A tyrosine on one of the target's helices, with a histidine and a glutamate just before it, is the landmark of this site. The target is an archaeal dinitrogenase iron-molybdenum cofactor biosynthesis domain-containing protein, and the binder was a 91-residue helical minibinder. All structures and outcomes here were computationally predicted, and none has been tested experimentally.

Target: MRFAIAVSGIKVSGPGEAGEILVYDMDESSKLLESYENPALTVLTARGIAMIKSVIDKGVEKLVISGIGDHAFEYAAGRIELLNGHGMSRDEVLAKILKGELEQVKVASHRVGHHHTHS

Starting binder: MEAEEEVERLASEYLELLLEVAERASRGEIDEELYREVRRRLRRLRRRKRRIFREGGLSKDEKIEIKKHVIEDSDEDIERYLEESLRRRRR

Each mutant was made from the working design, meaning the best one so far, and compared with it.

Leu15Tyr underperformed in silico. Leu15, on the binder's first helix, had packed against the target's Ile49, His71, Glu74 and Tyr75. With tyrosine, no reliable complex was predicted, perhaps because a rigid ring was too bulky for that enclosed spot.

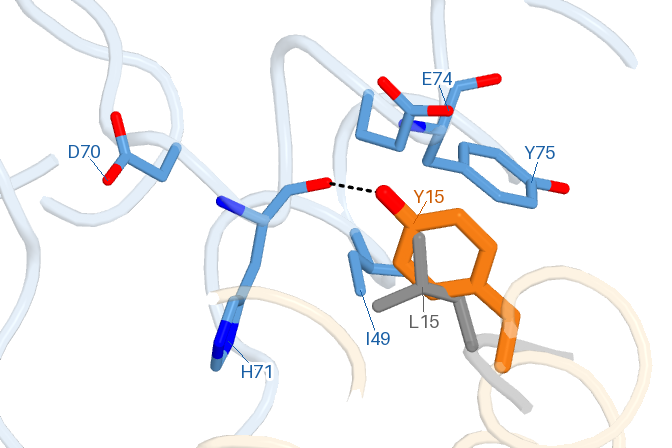
Leu15Tyr near target Ile49, His71, Glu74 and Tyr75, with the old side chain gray, the new one orange and target residues blue. The close-ups each come from a single predicted structure, whose polar contacts are dashed; the text follows the consensus of the predictions, so the two can differ.

Glu16Arg also underperformed the starting design. The glutamate had formed a salt bridge with Arg79 on a target loop, and the mutant had no convincing binding mode. Reversing the charge presumably turned attraction into repulsion.

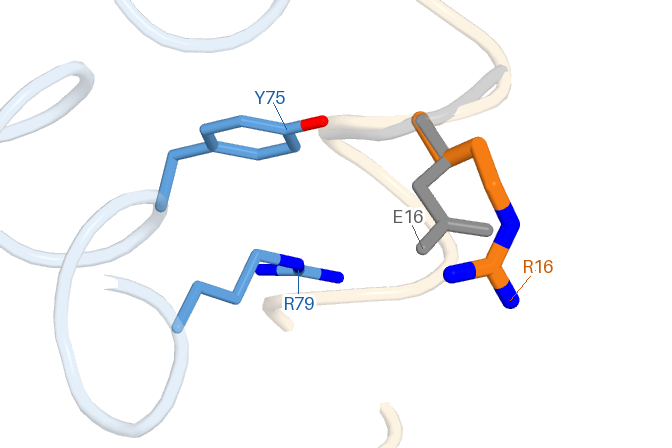
Glu16Arg overlaid on the earlier pose, beside target Tyr75 and Arg79.

With Leu19Glu, the binder again underperformed. Leu19, a turn along from Leu15, had rested on the target's Ile49, Ala50 and Lys53. Glutamate might have paired with that lysine, but the placement became uncertain, suggesting that a charged group suited this largely nonpolar patch poorly.

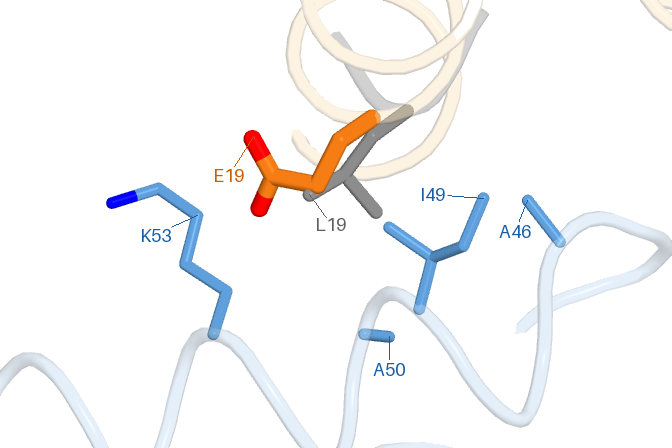
Leu19Glu with target Ala46, Ile49, Ala50 and Lys53.

Leu15Phe underperformed as well, with no dependable complex to replace the leucine's packing. Phenylalanine lacks tyrosine's hydroxyl, so the aromatic ring itself was the likelier problem in both cases.

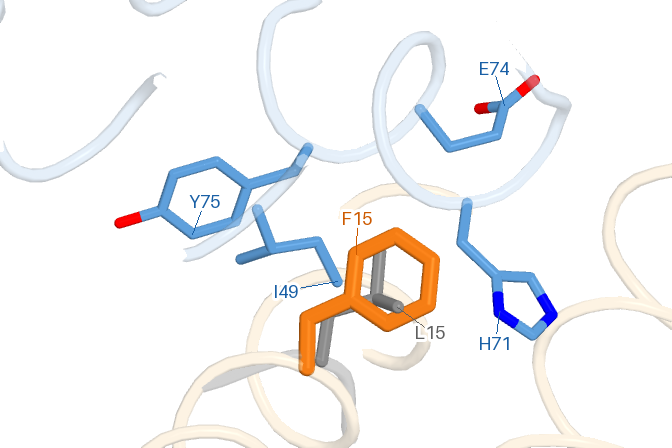
Leu15Phe overlaid on the earlier pose, among target Ile49, His71, Glu74 and Tyr75.

Ala22Asn underperformed in silico. This first-helix alanine had only grazed the target's Val43, Thr45 and Ala46, and the mutant's position was unresolved. A larger, polar amide may have lacked room or hydrogen-bonding partners there.

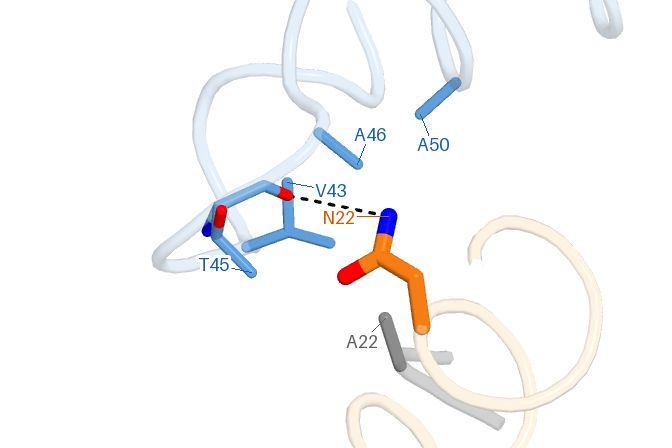
Ala22Asn near target Val43, Thr45, Ala46 and Ala50.

Leu58Phe performed about the same as the working design and was not kept. In this binder loop, neither side chain made consistent contact with the target.

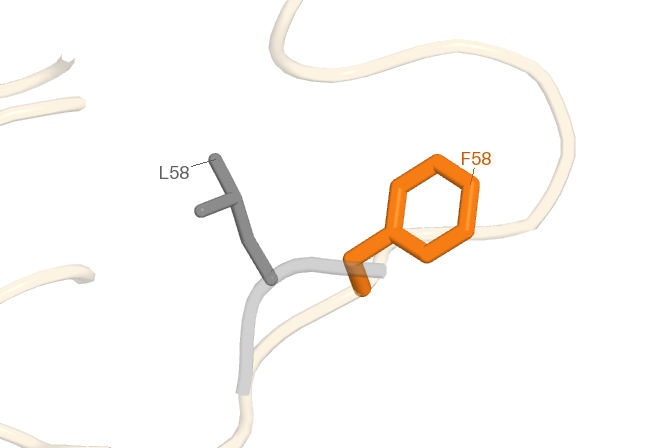
Leu58Phe, with no target residue near enough to be shown.

Lys67Arg likewise came out about level, so lysine stayed. From the binder's third helix, it had formed a salt bridge with the target's Glu74. Arginine preserved the bridge and added packing against the same residue, suggesting that the positive charge mattered more than which side chain carried it.

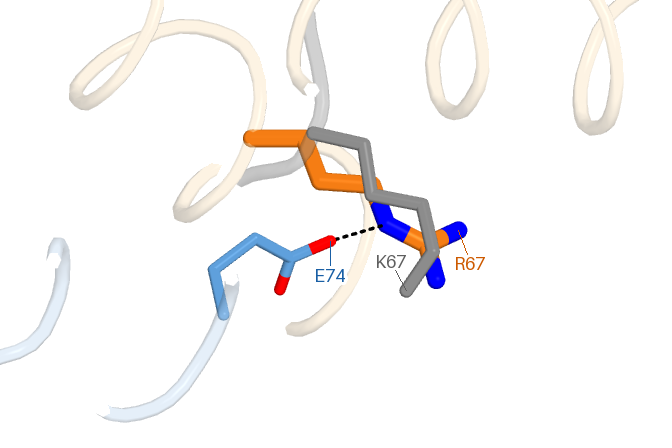
Lys67Arg beside target Glu74.

Ser26Leu underperformed. Ser26, late in the binder's first helix, had touched Val43 on a target loop. Leucine would seem a natural partner for valine, yet no clear docking emerged; the gap may have been too narrow.

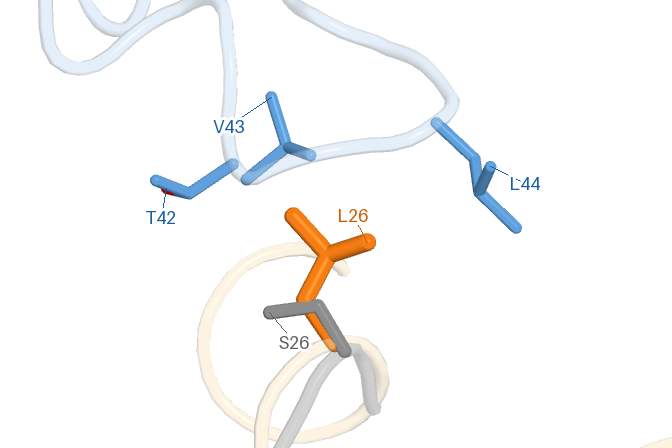
Ser26Leu overlaid on the earlier pose, near target Thr42, Val43 and Leu44.

The Val70Phe mutant underperformed in silico too. The binder's Val70, on the third helix, had lain against the target's Asp70, His71 and Glu74. Phenylalanine left the complex ill-defined, plausibly because its ring held the two helices apart.

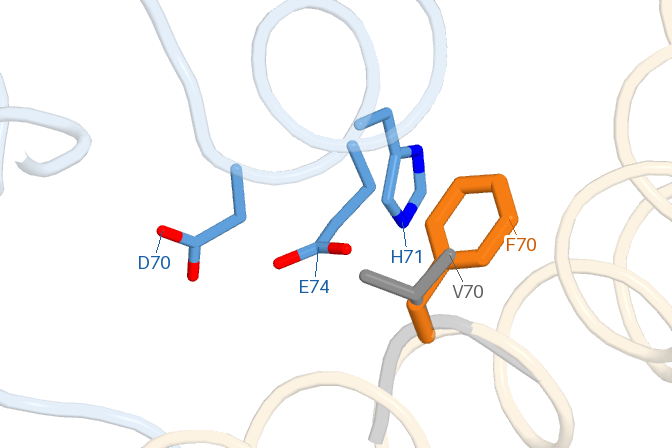
Val70Phe overlaid on the earlier pose, facing target Asp70, His71 and Glu74.

Leu19Ala outperformed the starting design in silico and became the working design. Where leucine had touched the target's Ile49, Ala50 and Lys53, alanine packed against Lys53 and Tyr75, and the binder shifted. Its Asp77 now met the target's Thr45, and its Glu23 reached Lys53 while also approaching the like-charged Asp57. Binder Leu15 lost contact with Ile49, and Tyr81 lost its original hydrogen bond to Thr45. Trimming the side chain probably let the helix settle into a better fit.

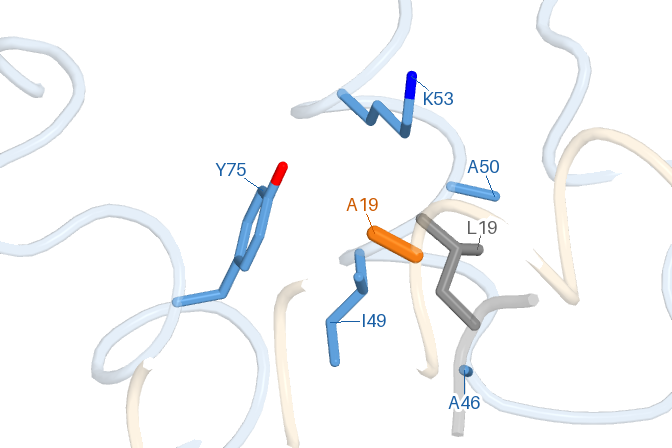
Leu19Ala with target Ala46, Ile49, Ala50, Lys53 and Tyr75.

Glu62Arg, made on this new background, underperformed by a wide margin. The third-helix glutamate had no persistent target contact, yet the mutant lacked a credible binding mode. The contacts did not explain this result.

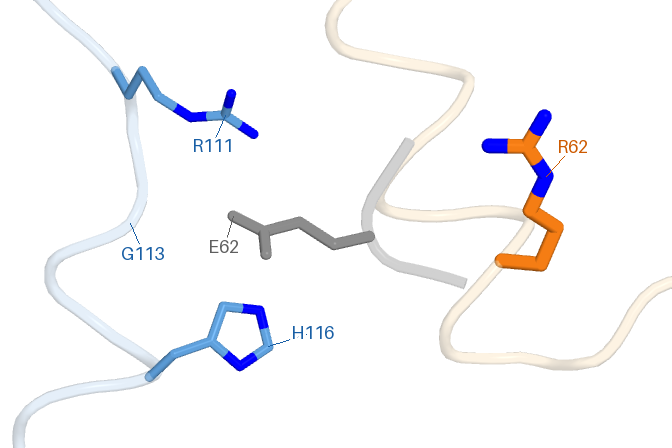
Glu62Arg overlaid on the earlier pose, with target Arg111, Gly113 and His116.

Tyr81Arg heavily underperformed the working design. In the shifted pose, this third-helix tyrosine had packed against the target's Leu44 and Thr45 and hydrogen-bonded to their backbone. No reliable complex formed with arginine, which can donate hydrogen bonds but probably could not replace the ring's fit against the loop.

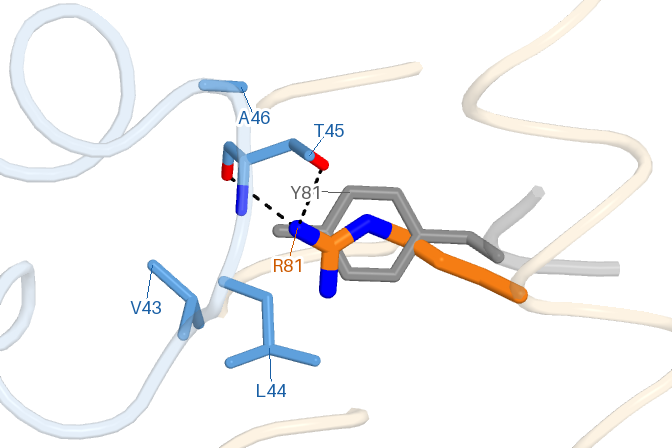
Tyr81Arg beside target Val43, Leu44, Thr45 and Ala46.

Val70Leu also underperformed badly. The valine had still been packed against the target's His71 and Glu74, and one extra carbon was enough to make the docking uncertain. Taken with phenylalanine, this pointed to a tight limit on size or shape.

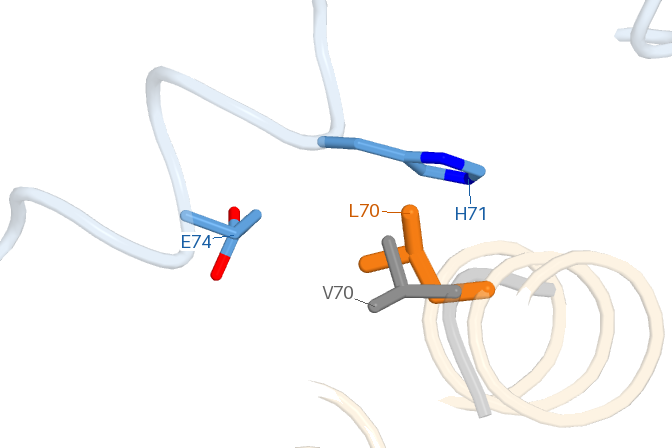
Val70Leu facing target His71 and Glu74.

For Ala19Met, the underperformance was large. Alanine's close approach to the target's Lys53 and Tyr75 gave way to an unresolved complex. Leucine, glutamate and methionine had all fared worse than alanine here, so small size looked more important than hydrophobicity.

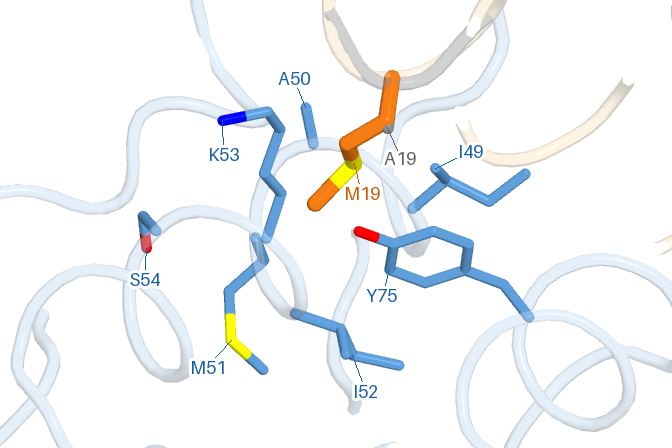
Ala19Met overlaid on the earlier pose, near target Ile49, Ala50, Lys53 and Tyr75.

Asp77Leu substantially underperformed in silico. Both side chains packed against the target's Thr45 from the binder's third helix, so the contacts alone did not account for the drop. One possibility is that the threonine's hydroxyl favored a polar neighbor.

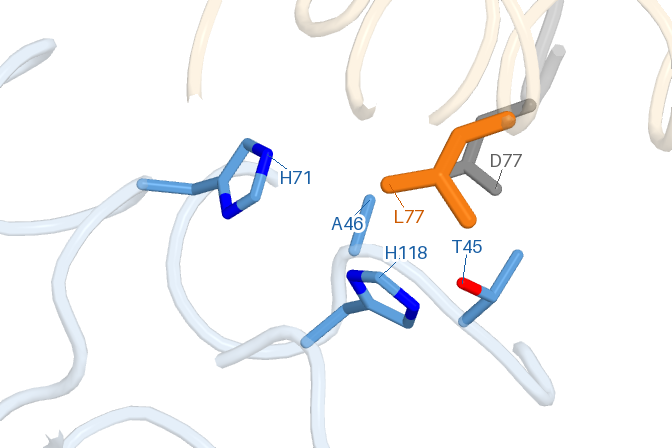
Asp77Leu with target Thr45, Ala46, His71 and His118.

Glu23Leu outperformed the working design by a wide margin in silico and was kept. The first-helix glutamate had touched the target's Lys53 but sat close to the negatively charged Asp57. Leucine retained the Lys53 contact and added Pro39 and Ser54, while the binder's Ala22 came to rest on Ala50. The gain likely combined relief of charge repulsion with better nonpolar packing, although this mutant could not separate the two.

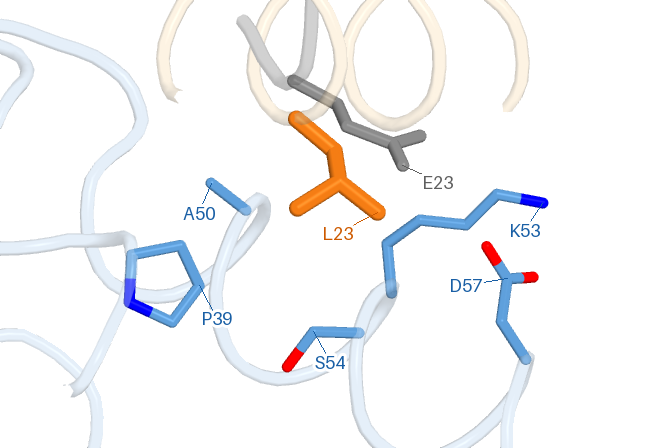
Glu23Leu among target Pro39, Ala50, Lys53, Ser54 and Asp57.

The best design overall was therefore Leu19Ala+Glu23Leu, which far outperformed the start in silico and had a confidently predicted interface.

Final binder: MEAEEEVERLASEYLELLAEVALRASRGEIDEELYREVRRRLRRLRRRKRRIFREGGLSKDEKIEIKKHVIEDSDEDIERYLEESLRRRRR

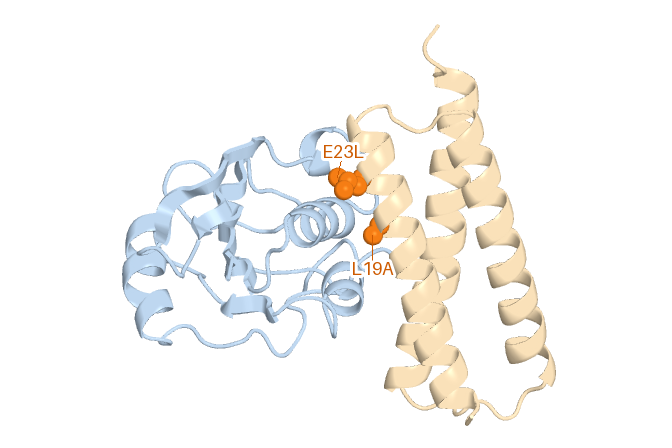
The final complex, with the target pale blue, the binder pale orange and the side chains changed from the start as orange spheres.

For this target, the predictions favored a closely fitting first helix with larger and smaller side chains in the right places. That meant leucine at binder position 15 against the target's Glu74 and Tyr75, at 18 against Ala46, and at 23 against Pro39, Lys53 and Ser54. Small residues went between and beyond them: Ala19 against Lys53 and Tyr75, Ala22 against Ala50, and Ser26 near Pro39 and Thr42. On the third helix, compact Val70 suited the target's His71 and Glu74.

The favored polar contacts complemented the target's charges and hydrogen-bonding groups. Binder Glu16 paired with Lys53 and Arg79, and a lysine or arginine at 67 with Glu74. Binder Asp77 hydrogen-bonded to Thr45, while Tyr81 packed on that loop and bonded to its backbone. Ser12 and Asp73 added hydrogen bonds to the target's Arg79 and His71, respectively, though neither they nor Leu18 were varied.

The predictions argued against aromatic rings at binder position 15, extra bulk at 19, 22, 26 or 70, arginine at 16, 62 or 81, leucine at 77, and an acidic residue at 23 facing the target's Asp57.